# Variant log: a nanobody against a LysR-family regulator from Desulfobacula

The target was a predicted transcriptional regulator of the LysR family from Desulfobacula, possibly a single domain of it. Regulators of this family typically bind DNA through a helix-turn-helix domain near the N-terminus.

Target sequence: MTVIWAKNFKICTRNQKNDINHEEKTDKVKKGIQMKLKSIQLIVNDNGGIVMGTGRMIILESIERTNSINQTAKELKMSYKTAWSKIKSTQKNFGKPIVIADKKKGTKLTQDGKALLEQYRQLKKRCIKADDVIFEDIFSNQE

The site combined a greasy loop region around L42 and I50 with a polar helix carrying T82, S85 and S89. Basic residues ran through it: K38, R56, K81 and K86.

The binder was a nanobody, a single antibody domain that reaches its target mainly through three loops, CDR1 to CDR3. Residues in both chains were numbered sequentially.

Starting design: EVQLVESGGGLVQAGGSLRLSCVASGIFATLEDMAWYRQPPGNERDWVATIFEDILDYADSVKGRFTVSRDNAKNTLYLQMNSLEPEDTATYYCWDDDLDIWGQGTLVTVSS

Modelled complex:
Amino acid sequence: MTVIWAKNFKICTRNQKNDINHEEKTDKVKKGIQMKLKSIQLIVNDNGGIVMGTGRMIILESIERTNSINQTAKELKMSYKTAWSKIKSTQKNFGKPIVIADKKKGTKLTQDGKALLEQYRQLKKRCIKADDVIFEDIFSNQE
Amino acid sequence: EVQLVESGGGLVQAGGSLRLSCVASGIFATLEDMAWYRQPPGNERDWVATIFEDILDYADSVKGRFTVSRDNAKNTLYLQMNSLEPEDTATYYCWDDDLDIWGQGTLVTVSS
Repeated sequence: MTVIWAKNFKICTRNQKNDINHEEKTDKVKKGIQMKLKSIQLIVNDNGGIVMGTGRMIILESIERTNSINQTAKELKMSYKTAWSKIKSTQKNFGKPIVIADKKKGTKLTQDGKALLEQYRQLKKRCIKADDVIFEDIFSNQE
Repeated sequence: EVQLVESGGGLVQAGGSLRLSCVASGIFATLEDMAWYRQPPGNERDWVATIFEDILDYADSVKGRFTVSRDNAKNTLYLQMNSLEPEDTATYYCWDDDLDIWGQGTLVTVSS
């Protein structure tokens, strides 16, 4: 899925402290149109349930780093209840557990959860790179 | 194309109410993982409320005054803001967590 901002650059970050996701300025004395391609990947199951997207990836990355749903919720500025519910939704839509309880460390990713996270990161990275090349090929004469 | 468009902002006196709307357009219509944020003038963007499936979460500063709801038939997320205070003055944004897309925002100004 691709989003193009018509007039201004818009840099979107989910919870950036300095919040530059609406940073934009078109310098009319410069040549070309200030457009950026935003390439978004959603993995959905047969029922249309979201298995992975940007928000779910970020939650799993934080769990992998912190081993704590509570710390993940704090880092991502959401309630524990919301963080846990997103994890449960991901497990339901994926069809396999993605986290397990760790008696000493809280929560860690299962082997399947780690694989899903890494696969999504690779998919996203490769798709964005390919889409950006195509975007520049198609729109390069407009700079 | 997927867009979020906020509306309903404006000038209101303290103690008043406003209802903000966020209309989602494009191929996604679930509205299941959405949030409201606000950016007070000269300040960072602050979390206001989240709706995930049937779970509603609110920042402490707005609990009891603000209510999130959605109407899936209209692809619209709502923020009902009651008992508004001057500290609620901000540009209000809706956000889709899985798509990582933001609307353009709607300005709410609460006068004394």

In CDR1, F28 rested on M1 and L42, while D33 formed a salt bridge with K86. In CDR2, F52 covered S85, K86 and S89, I55 lay on K81, and D57 hydrogen-bonded S79 and T82. In CDR3, D97 and D98 paired with K86 and R56, L99 met L42, and D100 sat by K38 and T54.

All structures and binding effects described here were computed; none was measured. Each variant was built on the working design, the best predicted binder up to that point.

## D57N and D98T

D57 in CDR2 hydrogen-bonded S79 and T82. D98 in CDR3 held R56 by a salt bridge, touched I50 and paired backbone to backbone with T54. Both mutations removed a negative charge. Within the binder, the two changes together were predicted to decrease affinity for the target by a large margin, and the working design stood. The model gave no trustworthy placement for N57 or T98. Losing charge beside R56 may have contributed, but the two mutations were not separated.

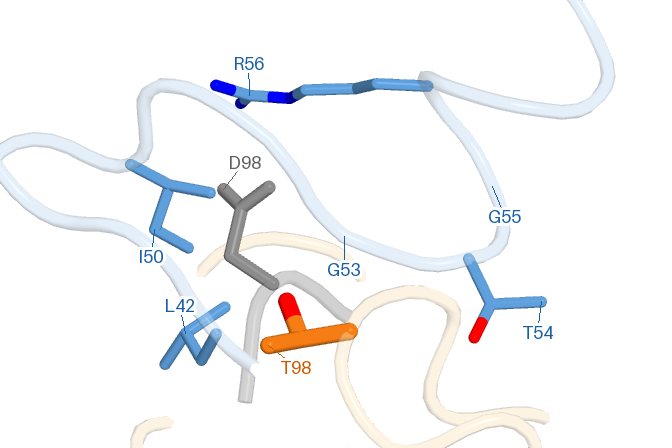
Close-up of D98T, with the old side chain in gray, the new one in orange and target residues including I50, T54 and R56 in blue. Each close-up shows one of several predicted models, with close polar atoms joined by dashes; some don't hold up in repeat predictions, and the text doesn't count them.

## F52Y and D98V

F52 in CDR2 lay against S85, K86 and S89; D98 had the R56 salt bridge described above. Tyrosine added a hydroxyl to the ring, while valine replaced an acid with a small greasy side chain. In the presence of F52Y and D98V, predicted binding appeared diminished, and neither mutation was kept. The interface was not confidently modelled. Valine cannot pair with R56, a plausible part of the loss, though the share due to Y52 is unknown.

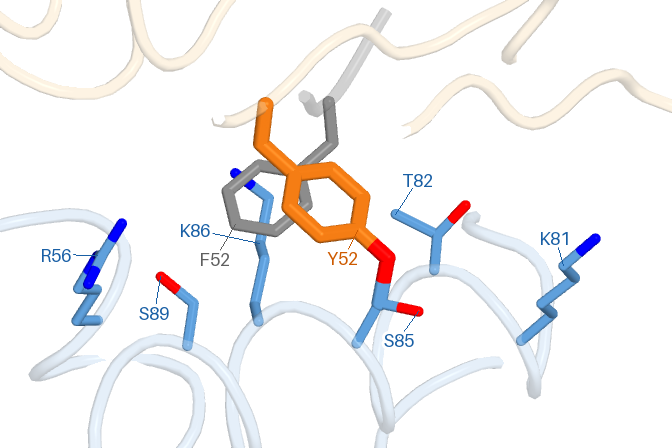
Close-up of F52Y beside S85, K86 and S89 of the target.

## F28Q, L99Y and I101F

F28 packed on M1 and L42, L99 also met L42, and I101 only grazed K38 and I40. Carrying all three mutations, the binder was predicted to bind the target about as before, so the working design did not change. Q28 lost any steady contact, Y99 stayed on L42, and F101 still only brushed K38. The binder also shifted, giving up the backbone pairings of D97 with G55 and D98 with T54, and D98's packing on R56. The contacts do not explain why the prediction held level despite these losses.

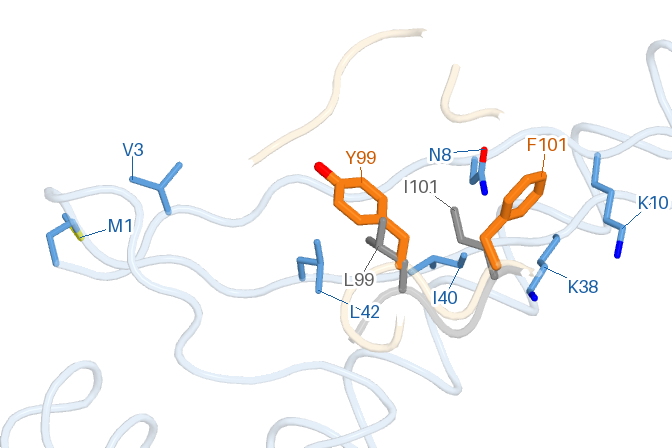
Close-up of L99Y and I101F near K38, I40 and L42 of the target.

## F52E and D97Y

F52 covered S85, K86 and S89. D97 in CDR3 formed a salt bridge with K86 and a backbone pairing with G55. Here an acid replaced the ring at 52, and a ring replaced the acid at 97. F52E with D97Y, applied to this binder, was predicted to yield a looser binder, and the working design remained. No reliable pose emerged. The acid at 52 evidently did not make up for the whole change, but the pair cannot show which mutation cost more.

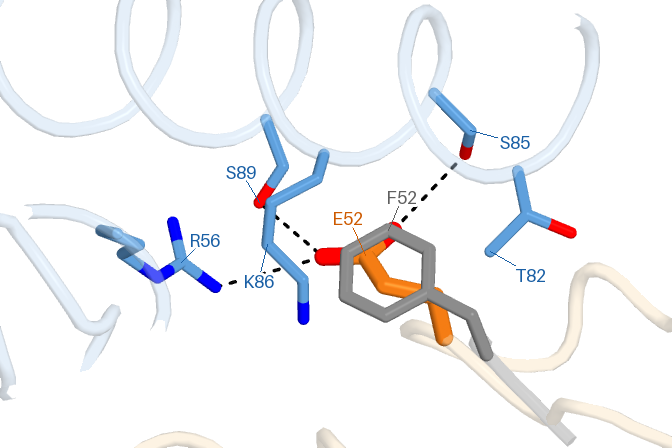
Close-up of F52E near S85, K86 and S89 of the target.

## D57E

D57 hydrogen-bonded S79 and T82 and packed on S79. Glutamate kept the charge on a side chain one carbon longer. The D57E variant was predicted to bind about as strongly as the working design, which was retained. E57 still hydrogen-bonded S79 and T82, although its packing on S79 was gone and the pose moved. The shared acid group probably accounts for the similar result.

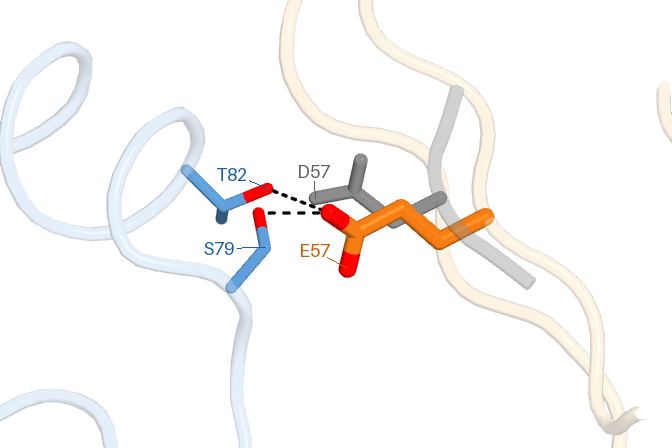
Close-up of D57E beside S79 and T82 of the target.

## F28L and F52T

Both mutations removed an aromatic ring: F28 from M1 and L42, and F52 from S85, K86 and S89. For the F28L, F52T variant, predicted affinity relative to the working design fell, so both phenylalanines stayed. Neither new side chain was placed with confidence. Leucine is still greasy, whereas threonine is smaller and more polar; the loss of ring surface may have hurt, but at which position remains open.

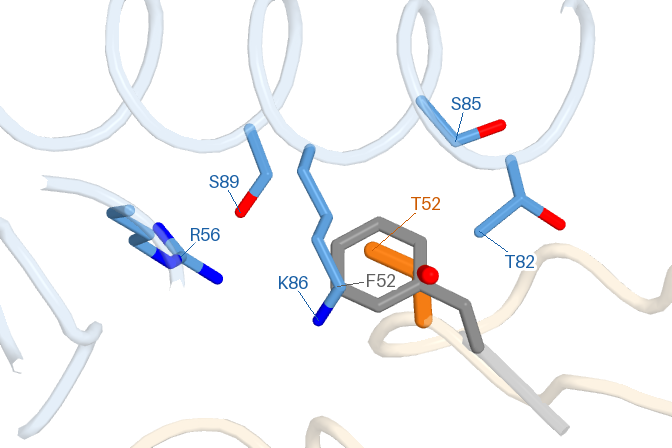
Close-up of F52T near S85, K86 and S89 of the target.

## D33N and D100W

D33 in CDR1 formed a salt bridge with K86. D100 in CDR3 used its backbone to hydrogen-bond K38 and packed on T54. Within the binder, the paired change was predicted to increase affinity for the target, and both mutations were carried forward. N33 kept a hydrogen bond to K86, while W100 spread over T54, G55 and I58. As the pose shifted, D57 lost its packing on S79, and D97 and D98 lost their backbone pairings with G55 and T54. The broad tryptophan surface may have outweighed these losses, but D33N was not tested apart from it.

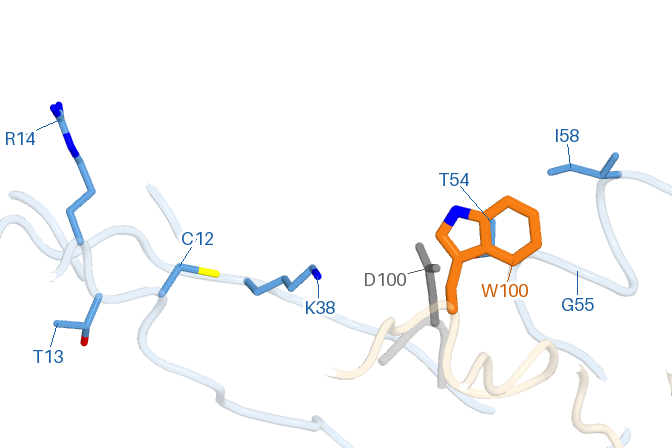
Close-up of D100W near T54, G55 and I58 of the target.

## I55N

The working design now held N33 and W100. I55 in CDR2 packed on K81, and asparagine put a polar side chain there. In the presence of I55N, predicted binding appeared enhanced, and the mutation was kept. N55 still packed on K81 and added a hydrogen bond to S85. After a shift in pose, D57 again packed on S79 and also hydrogen-bonded its backbone. A polar side chain probably suited this serine-bearing surface better than a purely greasy one.

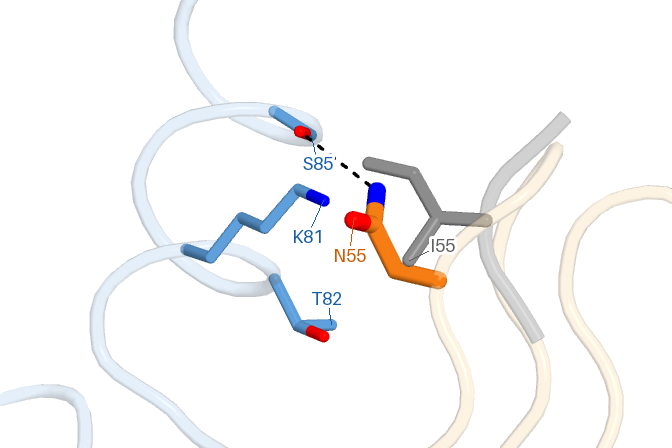
Close-up of I55N near K81, T82 and S85 of the target.

## D97V, D98W and I101K

D97 had a salt bridge with K86; D98 had one with R56 and also packed on I50. I101 barely reached K38 and I40. Carrying the three mutations, the binder was predicted to bind the target far less readily, and none was adopted. The model found no dependable arrangement. Two acids facing basic residues had gone and a lysine had arrived near K38, so poorer charge matching is a reasonable inference for the set as a whole.

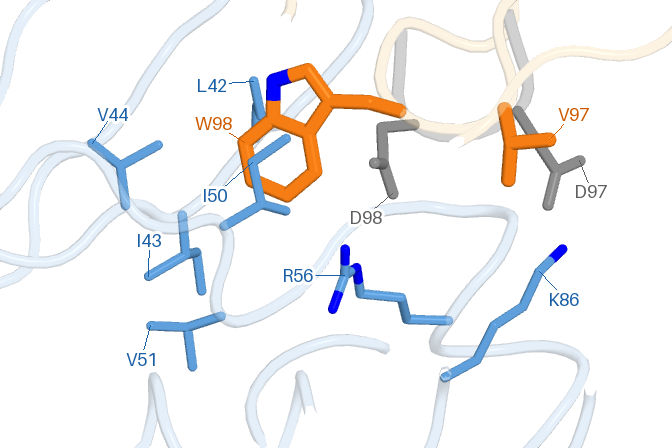
Close-up of D98W and D97V near I50, R56 and K86 of the target, with the variant laid onto the earlier design's pose.

## L99F

L99 in CDR3 made only light contact with I40 and L42. Phenylalanine offered a larger greasy surface. L99F, applied to this binder, was predicted to yield a looser binder, so L99 was retained. F99 did pack on L42, but the pose shifted and F28 lost its packing on L42 and V44. The bulkier ring may have gained its place at F28's expense.

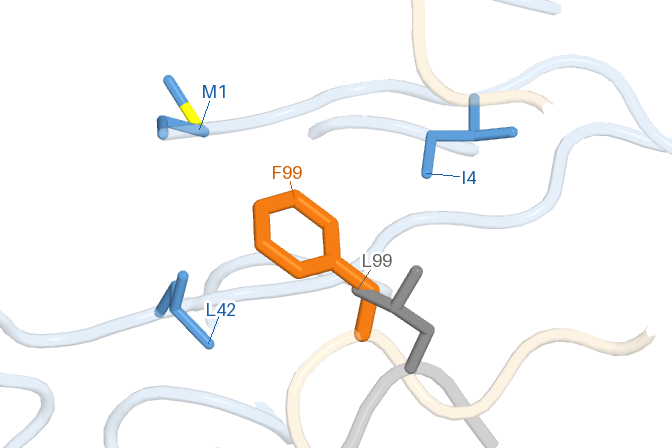
Close-up of L99F near M1, I4 and L42 of the target.

## D57S and L99F

D57 hydrogen-bonded S79 and T82, including the backbone of S79; L99 lightly touched I40 and L42. Serine was shorter and uncharged. The D57S, L99F variant was predicted to bind far less strongly than the working design, which stood. Its interface could not be modelled with confidence. L99F alone had already been predicted to weaken binding, so D57S may have added to the damage through its lost charge and reach.

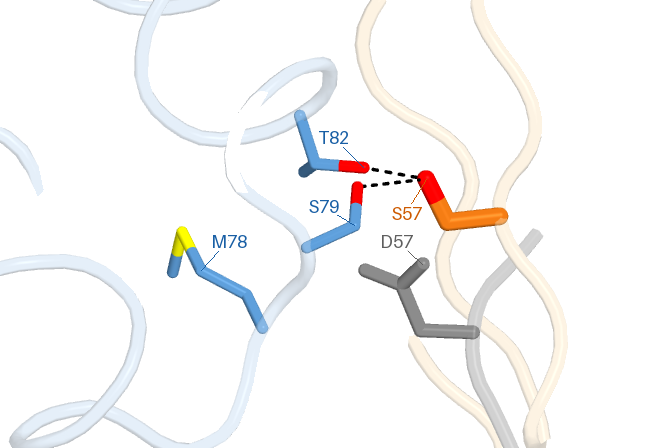
Close-up of D57S near M78, S79 and T82 of the target.

## D57L

This variant changed D57 alone, replacing the acid that bonded to S79 and T82 with a greasy side chain of similar size. For D57L, predicted affinity relative to the working design fell sharply, and D57 stayed. No credible placement for L57 was obtained. Leucine's side chain cannot form hydrogen bonds, which likely explains the loss at this polar spot.

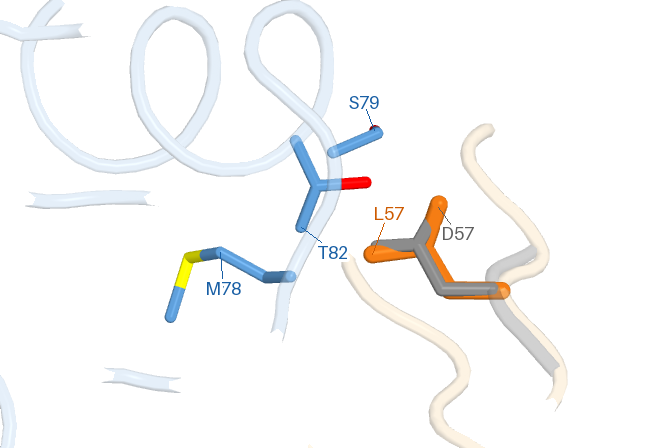
Close-up of D57L near M78, S79 and T82 of the target, with the variant laid onto the earlier design's pose.

## F28L, F52L and I101S

F28 now packed on W5, L42 and V44, F52 covered S85, K86 and S89, and I101 grazed K38 and I40. Within the binder, the triple change was predicted to decrease affinity for the target, and none of it was kept. L28 lost steady contact, L52 still covered the same three residues, and S101 hydrogen-bonded K38. The shifted pose brought Y37, E44 and W47 onto K77 and S79, but N55 lost K81 and S85, and D57 lost its bond to the S79 backbone. Those CDR2 losses may have outweighed the new framework contacts.

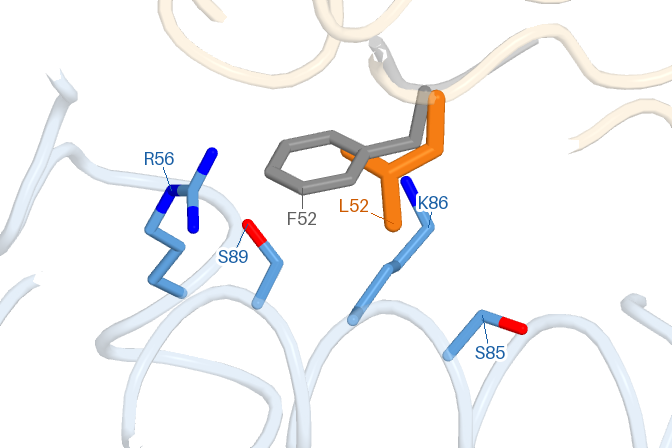
Close-up of F52L near S85, K86 and S89 of the target, with the old binder laid onto the new pose.

## F52D and D97Q

F52 covered S85, K86 and S89, and D97 held K86 by a salt bridge. In the presence of F52D and D97Q, predicted binding appeared diminished, and the working design continued unchanged. D52 hydrogen-bonded S85, while Q97 only skimmed G55, T82 and K86. Y37, E44 and W47 again reached K77 and S79, but F28 lost V44 and D57 lost both its packing on S79 and its bond to that residue's backbone. Neutral Q97 could not replace the salt bridge, a likely part of the loss.

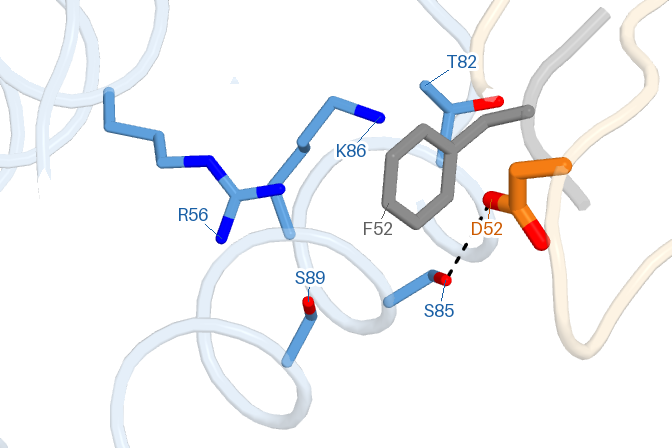
Close-up of F52D near S85, K86 and S89 of the target.

## F28I, N33E and F52T

F28 packed on W5, L42 and V44, N33 hydrogen-bonded K86, and F52 covered S85, K86 and S89. Carrying these three mutations, the binder was predicted to bind the target far less readily; all three were dropped. No pose could be trusted. Two aromatic rings were lost together, a possible cause, but the effect of E33 cannot be separated from theirs.

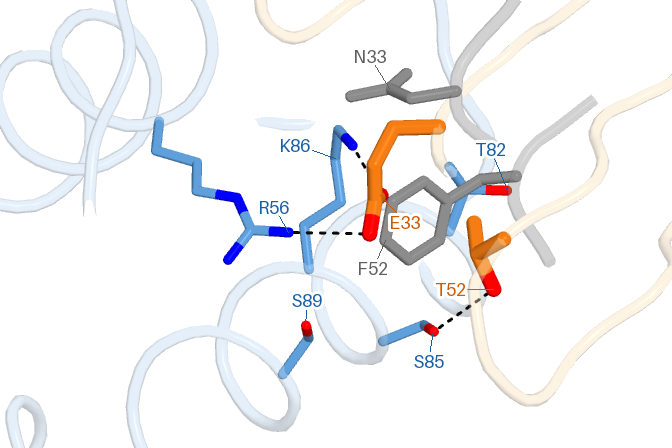
Close-up of F52T and N33E near T82, S85 and K86 of the target.

## F28Y, M34T and L56I

F28 packed on W5, L42 and V44. M34 in CDR1 and L56 in CDR2 had no steady contact with the target. F28Y, M34T and L56I, applied together, were predicted to yield a tighter binder, and all three were carried forward. Y28 kept L42 and V44 but left W5; positions 34 and 56 still made no steady contact. In the shifted pose, T50 hydrogen-bonded the K77 backbone and D97 regained its backbone pairing with G55. Those additions may underlie the gain, though no single mutation can be credited.

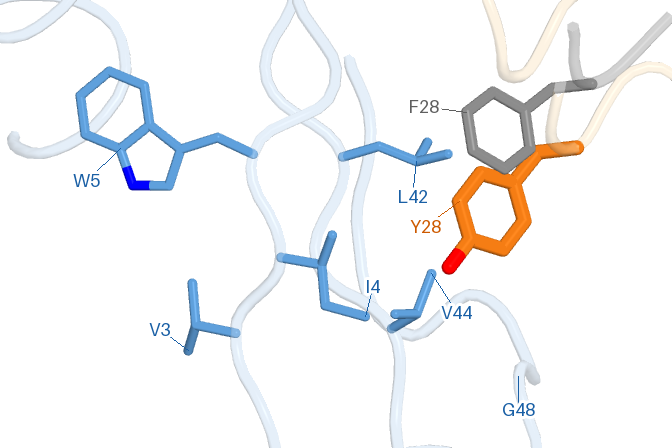
Close-up of F28Y near W5, L42 and V44 of the target.

## N55G and D97I

N55 now packed on T82 and hydrogen-bonded S85. D97 combined a salt bridge to K86 with the backbone pairing to G55. The N55G, D97I variant was predicted to bind less strongly than the working design, which was retained. G55 of the binder made no steady contact, and I97 merely packed on K86. Framework contacts to K77 and S79 appeared, but T50 lost the K77 backbone and F52 lost K86. Glycine has no side chain to bond S85 and isoleucine has no charge for K86, so both probably mattered.

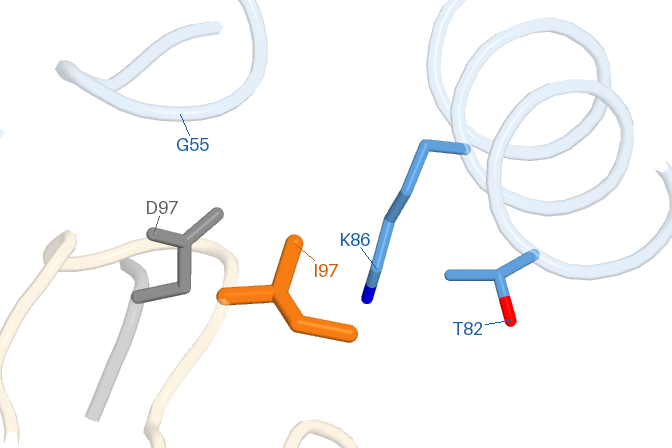
Close-up of D97I near G55, T82 and K86 of the target.

## E53Q and W100D

E53 in CDR2 barely met S89. W100 packed on T54, G55 and I58, with its backbone hydrogen-bonded to K38. For the E53Q, W100D variant, predicted affinity stayed about level with the working design, so neither mutation was taken up. Q53 remained at the edge of S89. D100 kept the K38 bond and T54 but lost G55 and I58, while Y28 gained G48 and D98 regained its backbone pairing with T54. Those gains may have offset the lost tryptophan surface.

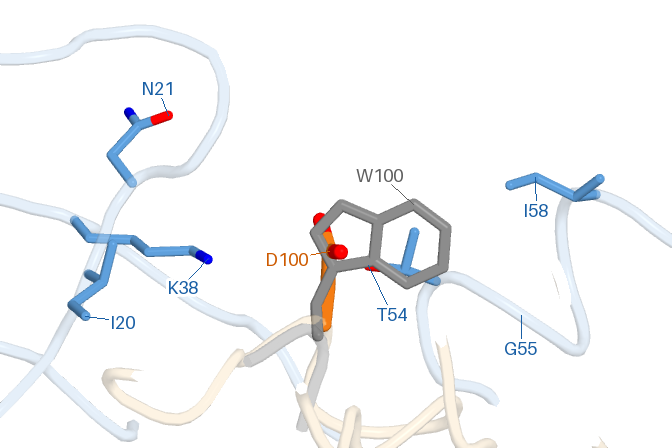
Close-up of W100D near K38, T54, G55 and I58 of the target.

## The final design

The working design at the close carried F28Y, D33N, M34T, I55N, L56I and D100W. It was predicted to bind far more strongly than the starting design, with a confidently modelled interface.

Final design: EVQLVESGGGLVQAGGSLRLSCVASGIYATLENTAWYRQPPGNERDWVATIFEDNIDYADSVKGRFTVSRDNAKNTLYLQMNSLEPEDTATYYCWDDDLWIWGQGTLVTVSS

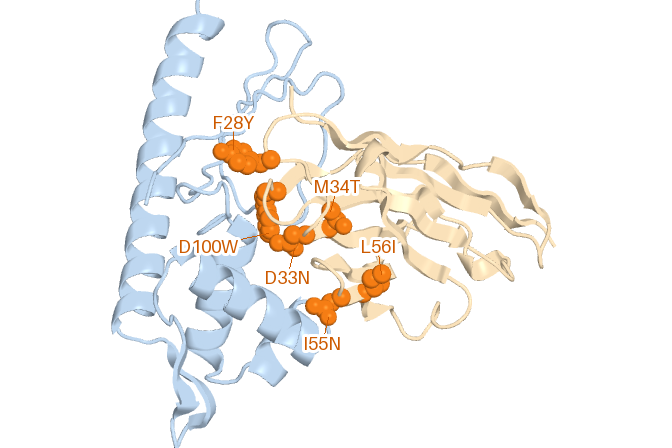
The whole final complex, with the target in pale blue, the binder in pale orange and the side chains that differ from the start shown as orange spheres.

## What this target wants from a binder

The predictions favor acids facing the target's basic and polar patches. Position 57 gives the clearest case: aspartate and glutamate were about equal, while leucine alone was far worse. Asparagine and serine also fell in far weaker variants, though each had a companion mutation. At 97 and 98, aspartates opposite K86 and R56 are the safer choice; every replacement accompanied a predicted loss, but none was tested alone.

Position 55 favors asparagine, which can hydrogen-bond S85 and improved on isoleucine as a single mutation. Position 33 accepts asparagine beside K86, although its own contribution was never isolated.

Phenylalanine at 52 is worth keeping over S85, K86 and S89. Tyrosine, leucine, threonine and both acids all appeared in weaker variants, always with other mutations; leucine even kept the same contacts, so contact alone does not settle the matter. At 28, an aromatic ring near L42 and V44 is the cautious choice, since phenylalanine and tyrosine served the working designs, but a variant with glutamine held level. Leucine at 99 is preferable to phenylalanine, which was predicted to weaken binding by itself.

Position 100 is less settled. Tryptophan arrived with a gain, yet a later return to aspartate, alongside E53Q, was about even. The main things to avoid are a greasy side chain at 57, extra bulk at 99, and the loss of acids facing K86 and R56.